Designing a nanobody against the toxin HigB-2

The starting design is a nanobody of 113 residues, modelled against the bacterial toxin HigB-2.

Target sequence: MKSVFVESTIFEKYRDEYLSDEEYRLFQAELMLNPKLGDVIQGTGGLRKIRVASKGKGKRGGSRIIYYFLDEKRRFYLLTIYGKNEMSDLNANQRKQLMAFMEAWRNEQS

Starting nanobody: EVQLVESGGGVVQPGGSLRLSCVASRITYGPMLMAWYRQTPGNQRDWLATIDLLDRTKYADSVKGRFTVSRDNAKNTVYLQMNSLRPEDTALYYCRDDFFDYWGQGTLVTVSS

Co-folded model of the target and the binder:
């Protein structure tokens, strides 16, 4: 069974600023071997955050990707990518909105 | 299902401003991953701007500095503020929901002297 990666528009438009093509392929391969490698973001309906080594930086200094793994279809949804110091953690309001959004989206996938 | 409705288009003089709205219906929470596109007759849709779940934004070079995308989750609405409009901005403007992969019907902007 093959896994599929679906990129959001913002992930697609930003990816090259953070990852080389090789780094992206390695990230995809790593995630395919262990789809739940990223840490669950509490209260978001299953979104995960994963640290990725990027552009000569280690995982600690590299990029973060927020993604969702839809197990039933073996699909990864890559929602956004950002650098270590670019974003604060999601606040309670954002998490609540994401939970409802993800639940609505999952119901359409069933 | 999600329905997207754009509004706010119209006729404006060069140098003017318009604010487009994209309302996402049938969801209880704001659109999280949204993008704006435009299309002129005989051409493909051109990407203009995007906003993600973290309020990160990115703009096409052609509109950078003139257009601003924003979101009001309480109203399930994404906006495109268009300033310093030019005749070449004349187009049908669409919003798109990346995650549900839905498009609106579009709103027409005409910039003419």
């Amino acid at each position: 069974m093959k896994s599929v990666f679906v990129e959001s528009t913002i992930f697609e438009k930003y990816r090259d600023e953070y990852l080389s093509d090789e780094e992206y392929r390695l990230f995809q391969a790593e995630l395919m071997l262990n789809p739940k490698l990223g840490d669950v973001i509490q209260g978001t309906g299953g979104l995960r955050k994963i640290r990725v080594a990027s552009k000569g930086k280690g995982k600690r200094g590299g990029s973060r990707i927020i993604y969702y793994f839809l197990d039933e279809k073996r699909r990864f949804y890559l929602l956004t990518i950002y650098g270590k110091n670019e974003m604060s953690d999601l606040n309670a309001n954002q998490r609540k909105q994401l939970m409802a959004f993800m639940e609505a989206w999952r119901n359409e996938q069933s | 299902e999600v329905q997207l409705v754009e509004s706010g288009g119209g006729v404006v003089q060069p140098g003017g401003s318009l604010r487009l709205s994209c309302v996402a219906s049938r969801i209880t929470y704001g659109p999280m991953l949204m993008a704006w596109y435009r299309q002129t007759p005989g051409n493909q849709r051109d990407w203009l701007a995007t906003i993600d779940l973290l309020d990160r934004t990115k703009y096409a070079d052609s509109v950078k500095g003139r257009f601003t995308v924003s979101r009001d989750n309480a109203k399930n609405t994404v906006y495109l503020q268009m300033n310093s409009l030019r005749p070449e901005d004349t187009a049908l403007y669409y919003c798109r929901d990346d995650f549900f992969d839905y498009w609106g019907q579009g709103t027409l902007v005409t910039v003419s002297s």

Numbering runs sequentially along each chain, without antibody conventions, and residues belong to the nanobody unless marked as the target's. Plausible as they may look, all structures and binding effects here are computed, not measured.

The nanobody's CDR2 loop lies across the target strand running from L79 to Y82 and reaches the target helix bearing I10, Y14 and E17. CDR1 and CDR3 meet another helix, around target F101 and W105, while CDR3 and the framework both touch target T9. Each variant is built from and compared with the working design, the best so far, which begins as this starting sequence.

L33 in CDR1 rests against target L79, while I51 in CDR2 has no steady contact. Does L33E with I51P improve binding?

Prediction: No, it is neither better nor worse, and the pair is set aside. E33 only grazes target S8 and L79, and P51 brushes target I10. Hydrogen bonds gained and lost elsewhere may roughly cancel.

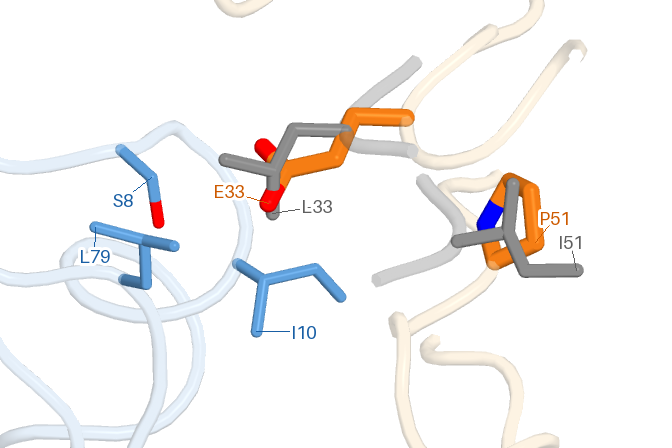
L33E and I51P near target S8, I10 and L79, with old side chains in gray, new ones in orange and target residues in blue. Here and below, any dashes link polar atoms that lie close in one sampled model; a bond that most other predictions lack is treated as absent in the text.

L33F puts an aromatic ring at that same contact with target L79. What does it do to binding?

Prediction: Essentially nothing, so L33 stays. The ring reaches target F101 as well as L79, but L53 and L54 lose some of their hydrophobic contacts, which may offset the gain.

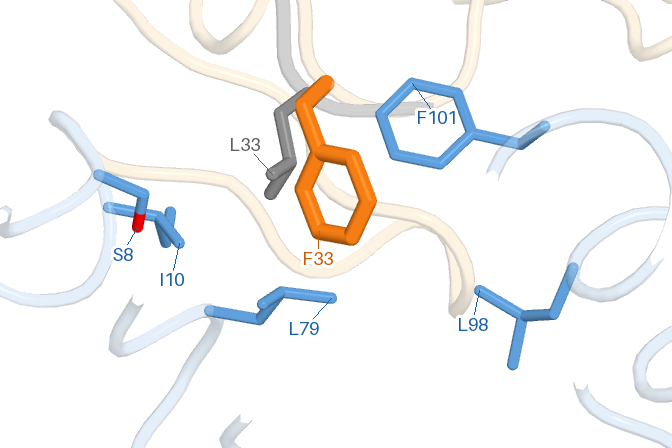
L33F with target I10, L79, L98 and F101.

F99 in CDR3 sits among target Y77, L79, F101, M102 and W105, and its backbone hydrogen-bonds to that tryptophan. Does F99L strengthen or weaken the complex?

Prediction: Neither, and F99 is retained. Leucine gives up the helix contacts and lies against target V6, S8, Y77 and L79. It seems to find a comparable resting place on the strands.

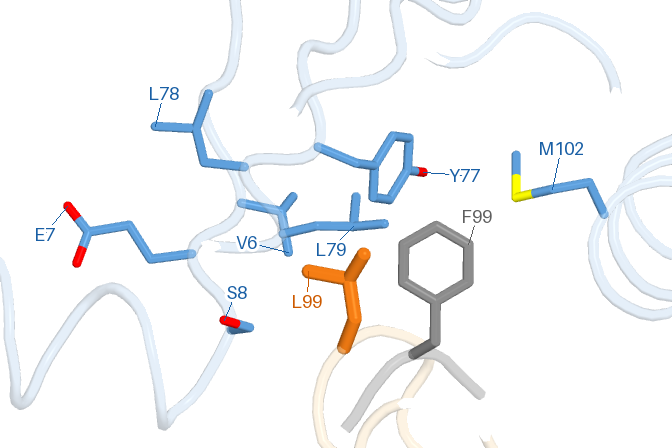
F99L with target V6, S8, Y77, L79 and M102.

M32 in CDR1 touches target L98 and F101, and L54 in CDR2 nestles among target I66, T80, Y82, M87 and L90. With M32Q and L54Y as the only differences, would binding remain the same?

Prediction: No, it would increase, and this becomes the working design. Both new residues keep their predecessors' partners, and Y54 adds a hydrogen bond to target Y82. A ring with a polar tip plausibly suits this largely hydrophobic patch, though the two replacements cannot be credited separately.

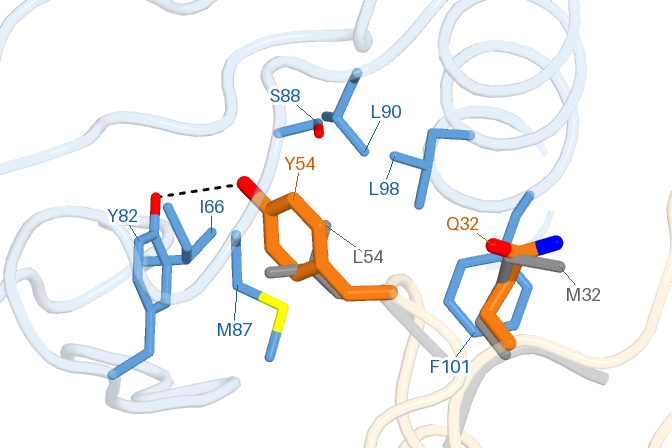
M32Q and L54Y with target Y82, M87, L90, L98 and F101.

In CDR3, D97 just skims target F101, while F99 lies between target Y77 and L79 and the helix residues F101, M102 and W105. How do D97E and F99Y together change affinity?

Prediction: They probably lower it, and both are dropped. E97 presses against target F101, and Y99 makes a backbone hydrogen bond to target W105 but loses M102. A carboxylate or a hydroxyl may be costly in these nonpolar surroundings, and either could be responsible.

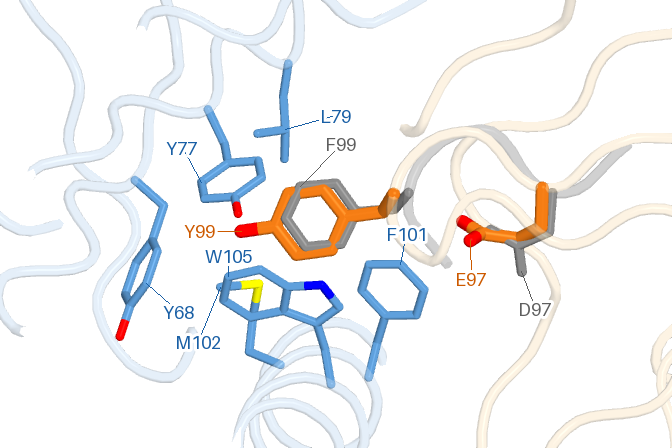
D97E and F99Y with target Y77, L79, F101, M102 and W105.

F100 in CDR3 spreads over target F101, A104, W105 and E108. Is F100L likely to strengthen binding?

Prediction: No, it probably weakens it, so F100 stays. Leucine retains only target W105, and Y102 loses its hydrogen bond to target E108. Covering this helix face seems to take a broad ring.

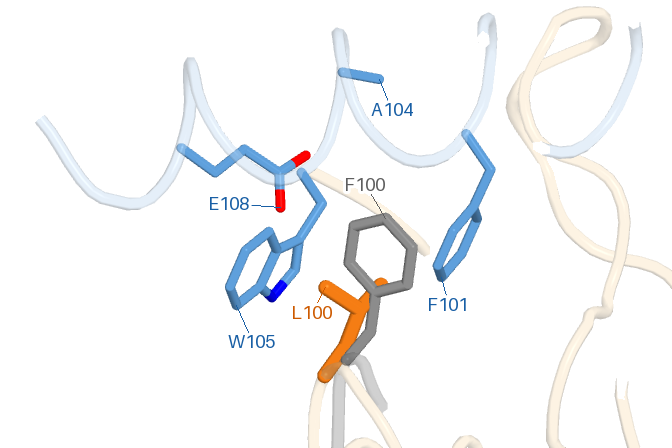
F100L with target F101, A104, W105 and E108.

D98 in CDR3 sits against target T9, hydrogen-bonding to both its side chain and its backbone. Is D98N an improvement in binding?

Prediction: No, a regression, and it is discarded. Asparagine keeps the side-chain bond but loses the backbone one. Target T9 lies at the start of a helix, where exposed backbone NH groups generally favor a negative charge, so the neutral amide may be a poorer partner.

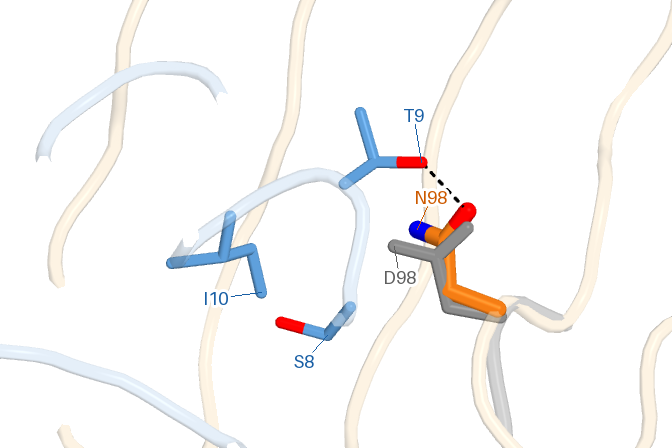
D98N with target S8, T9 and I10.

Y54 covers target I66, T80, Y82, M87 and L90 and hydrogen-bonds to that tyrosine, while D98 holds target T9. In brief, what do Y54V and D98K do to binding?

Prediction: They impair it severely, and neither is kept. The model finds no reliable placement for the nanobody, so there are no new contacts to read. Shrinking the ring and reversing the charge are both plausible causes.

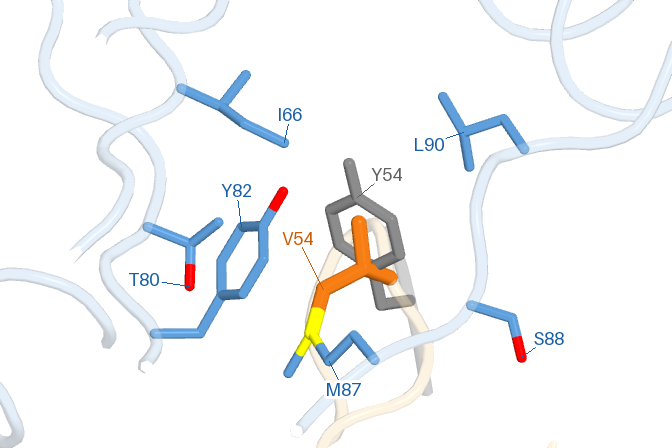
The Y54V site of the Y54V and D98K variant, with target T80, Y82, M87 and L90.

R56 in CDR2 lies along target I10, Y14, Y18, Y82 and M87. It also hydrogen-bonds to target Y18 and the backbone of target I81, and forms a salt bridge with target E86. Does R56P strengthen or weaken the complex?

Prediction: It weakens it greatly, and R56 remains. No trustworthy arrangement of the complex emerges. Proline lacks arginine's reach, charge and hydrogen-bond donors, and it may also distort the loop.

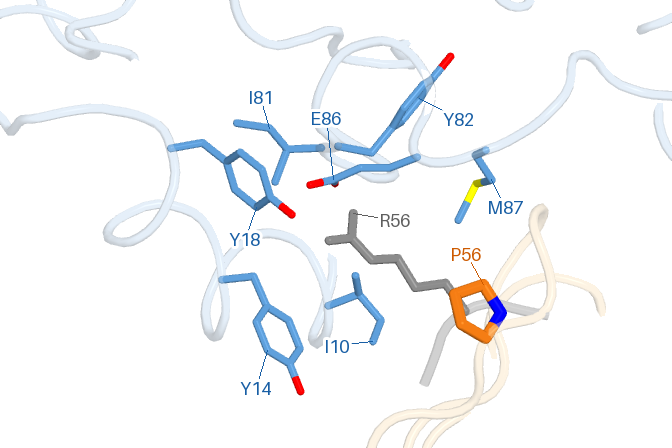
R56P with target Y14, Y18, I81 and E86.

Y29 in CDR1 leans on target A100, F101 and A104. If Y29R were the only difference, would binding remain the same?

Prediction: No, it would decrease, so Y29 stays. Arginine lies against target Q97 instead, and F100 also loses target A104. A flat ring probably suits this nonpolar stretch of helix better than a flexible, charged chain.

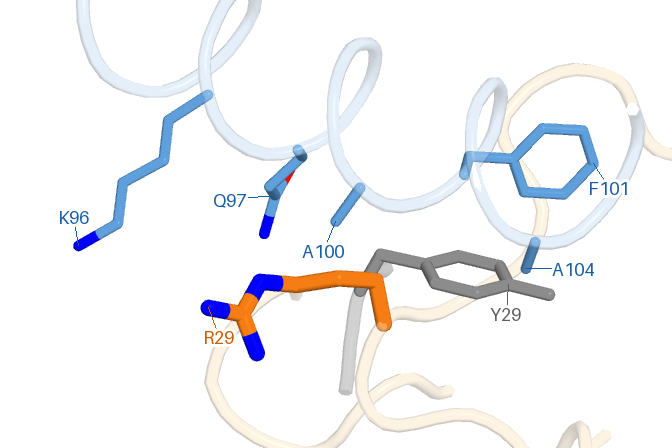
Y29R with target Q97, A100, F101 and A104.

D52 in CDR2 touches target I10 and hydrogen-bonds to target T80, while R56 makes its network with target Y18, I81 and E86. How do D52E and R56Y change affinity?

Prediction: They probably lower it sharply, and the pair is rejected. The model cannot settle on how the proteins meet. Losing the arginine could explain this, as with R56P, but the longer acid at 52 may contribute.

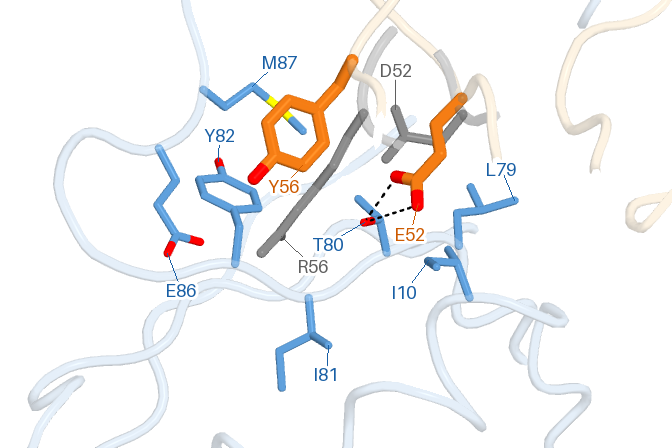
D52E and R56Y with target I10, T80, I81 and E86.

L33N puts a small amide where leucine meets target L79. Is it likely to strengthen binding?

Prediction: No, it probably weakens it, and L33 is kept. N33 touches target I10 and L79 and hydrogen-bonds to the latter's backbone. Meanwhile Y29 loses target F101 and A104, and L53 loses target L98, so the new bond may come at the expense of neighbouring contacts.

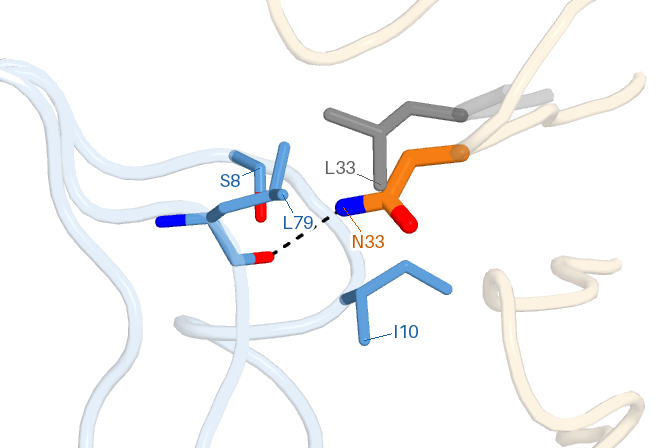
L33N with target S8, I10 and L79.

K58 in CDR2 runs alongside target K13 and Y14 and forms a salt bridge with target E17. Does K58Y improve binding?

Prediction: No, it is a step back, and K58 stays. Tyrosine lies against target I10 and Y14 but cannot make the salt bridge, and D52 and L53 both lose target T80. The ring apparently fails to make up for those losses.

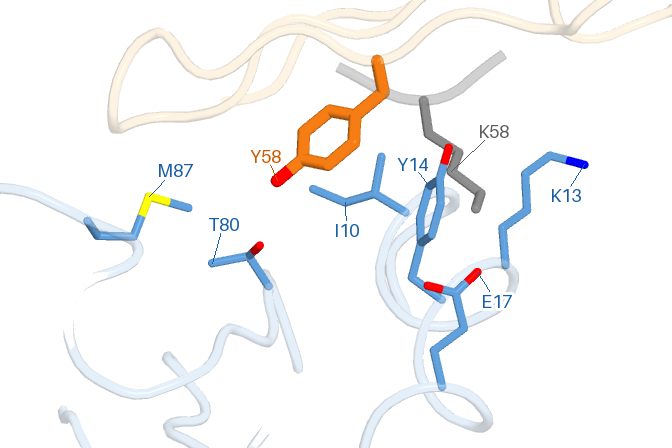
K58Y with target I10, K13, Y14 and E17.

In the working design, L53 in CDR2 contacts target T80 and L98. Briefly, what does L53F do to binding?

Prediction: It improves it, and F53 joins the working design. The ring touches target I66 and L79 as well as T80 and L98. Leucine reaches these same residues in the starting model, so the advantage probably lies in filling the hydrophobic hollow more completely.

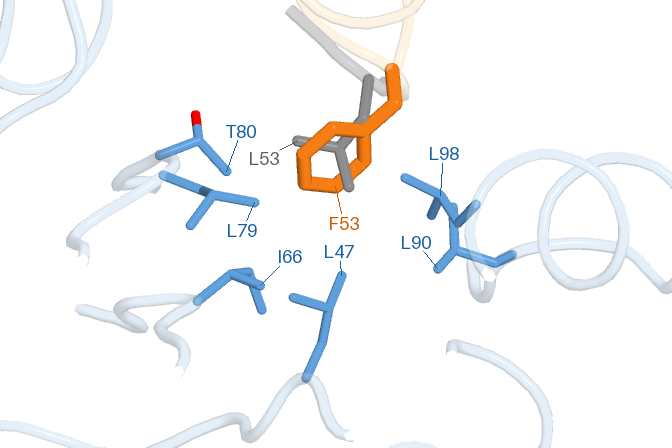
L53F with target I66, L79, T80 and L98.

Y54 now contacts target T80, Y82, M87 and L90, with its hydrogen bond to that tyrosine, and D98 still holds target T9. Do Y54L and D98N strengthen or weaken the complex?

Prediction: They weaken it, and neither is carried forward. L54 loses target T80 and the hydrogen bond, while N98 keeps its bonds to target T9 and adds contact with S8. Since D98N was unfavorable alone, the decline cannot be pinned on the leucine.

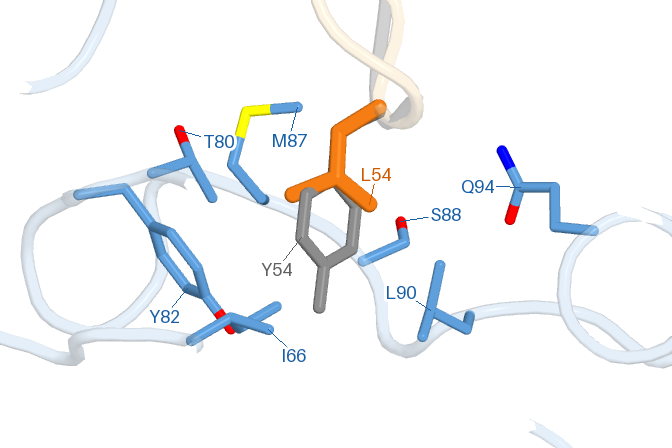
The Y54L site of the Y54L and D98N variant, with target T80, Y82, M87 and L90.

F53 sits among target I66, L79, T80 and L98, beside Y54 on target T80, Y82, M87 and L90. If F53L and Y54I were the only differences, would binding remain the same?

Prediction: No, it would fall steeply, so both rings stay. L53 keeps the same partners, but I54 loses target L90 and the hydrogen bond to Y82, and R56 loses contact with target M87. Two smaller side chains may leave the surface underfilled, although the contacts only partly explain so large a drop.

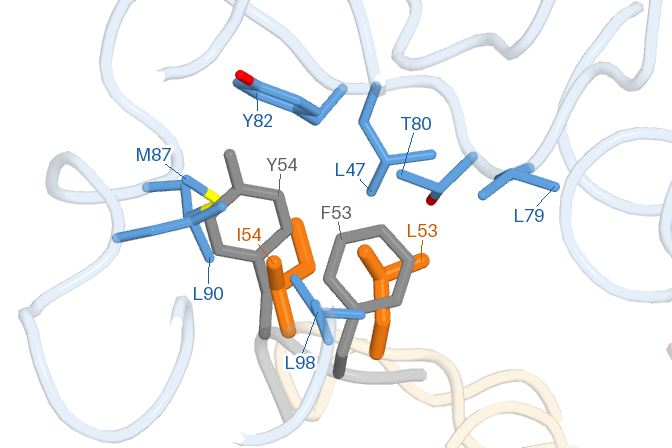
F53L and Y54I with target L79, T80, Y82, M87, L90 and L98.

D98 hydrogen-bonds to the side chain and backbone of target T9. With F53 now in place, how does D98N alone change affinity?

Prediction: It probably lowers it, and D98 is retained. N98 touches target S8 and bonds to the side chain of target T9, but not its backbone. That backbone bond survived in the weaker variant with Y54L, so the missing charge may be the more consistent explanation.

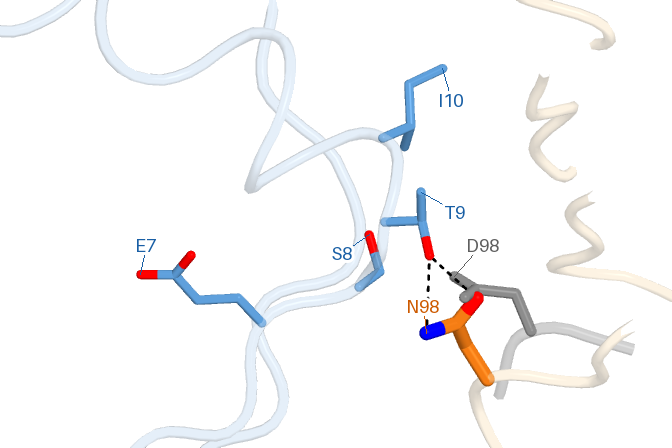
D98N with target E7, S8, T9 and I10.

L33Y places a ring with a hydroxyl where leucine touches target L79. Is it likely to strengthen binding?

Prediction: No, it probably weakens it, leaving L33 in place. Y33 contacts target S8, I10 and L79 and hydrogen-bonds to the backbone of the last. However, Q32 loses target L98, and Y54 loses target T80 and its bond to Y82. As with L33N, engaging this backbone may unsettle the neighbours.

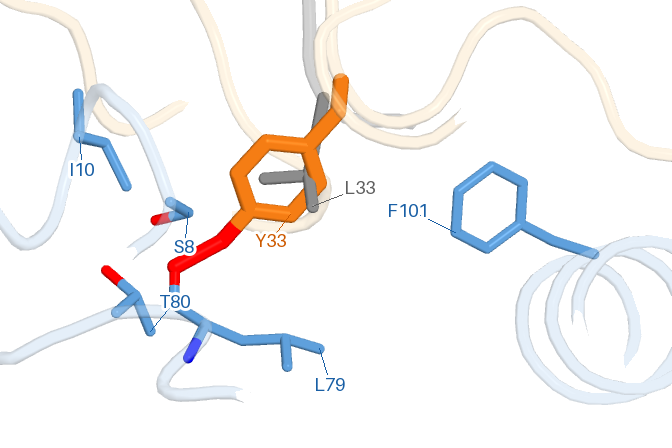
L33Y with target S8, I10, L79 and T80.

In CDR3, F100 covers target F101, A104, W105 and E108, while D101 has no lasting contact. Do F100Y and D101R improve binding?

Prediction: Yes, and both enter the working design. Y100 gives up target A104 but keeps the other partners and adds a hydrogen bond to the backbone of target W105. R101 only brushes target V6 and E7. The new bond may help, as may a positive charge near that glutamate, but neither replacement is tested alone.

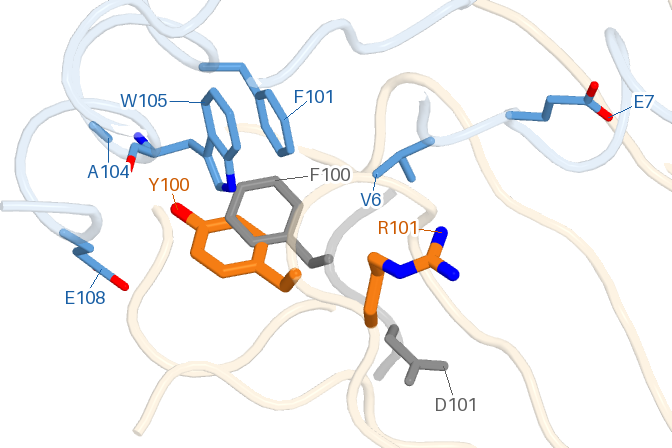
F100Y and D101R with target V6, E7, F101, W105 and E108.

This variant is the best overall, carrying M32Q, L53F, L54Y, F100Y and D101R. Its interface is modelled with confidence, and it is predicted to bind far better than the starting design.

Final nanobody: EVQLVESGGGVVQPGGSLRLSCVASRITYGPQLMAWYRQTPGNQRDWLATIDFYDRTKYADSVKGRFTVSRDNAKNTVYLQMNSLRPEDTALYYCRDDFYRYWGQGTLVTVSS

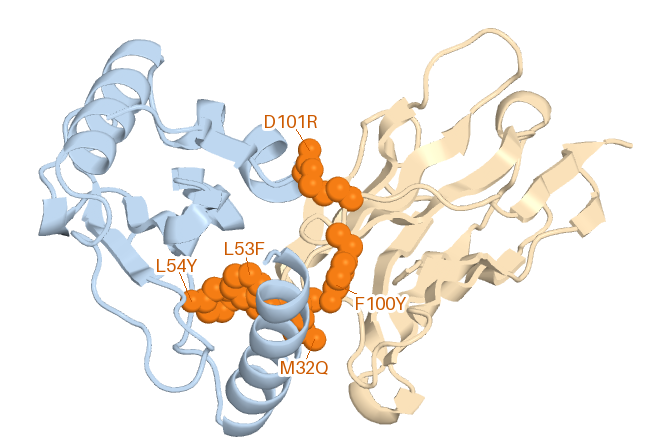
The whole final complex, with the target in pale blue, the nanobody in pale orange and side chains that differ from the start as orange spheres.

Against HigB-2, the predictions favor aromatic rings over the hydrophobic surfaces. Phenylalanine at 53 suits the hollow around target I66, L79 and L98, and tyrosine at 54, which arrived together with Q32, suits target Y82, M87 and L90. Rings at 29 and 100 cover the helix around target F101, with Y100 favored in combination with R101. Position 99 accepts phenylalanine or leucine, as does 33.

The predictions also favor keeping the charged partners: R56 for target E86, Y18 and the I81 backbone, K58 for target E17, and D98 for target T9. D52, bonded to target T80, is never varied alone, so its importance is less certain.

They argue against replacing R56 or K58, removing the negative charge at 98, shrinking 53 and 54 together, and trading the ring at 29 for arginine or the one at 100 for leucine. They also disfavor asparagine and tyrosine at 33, where a new hydrogen bond comes with the loss of contacts nearby.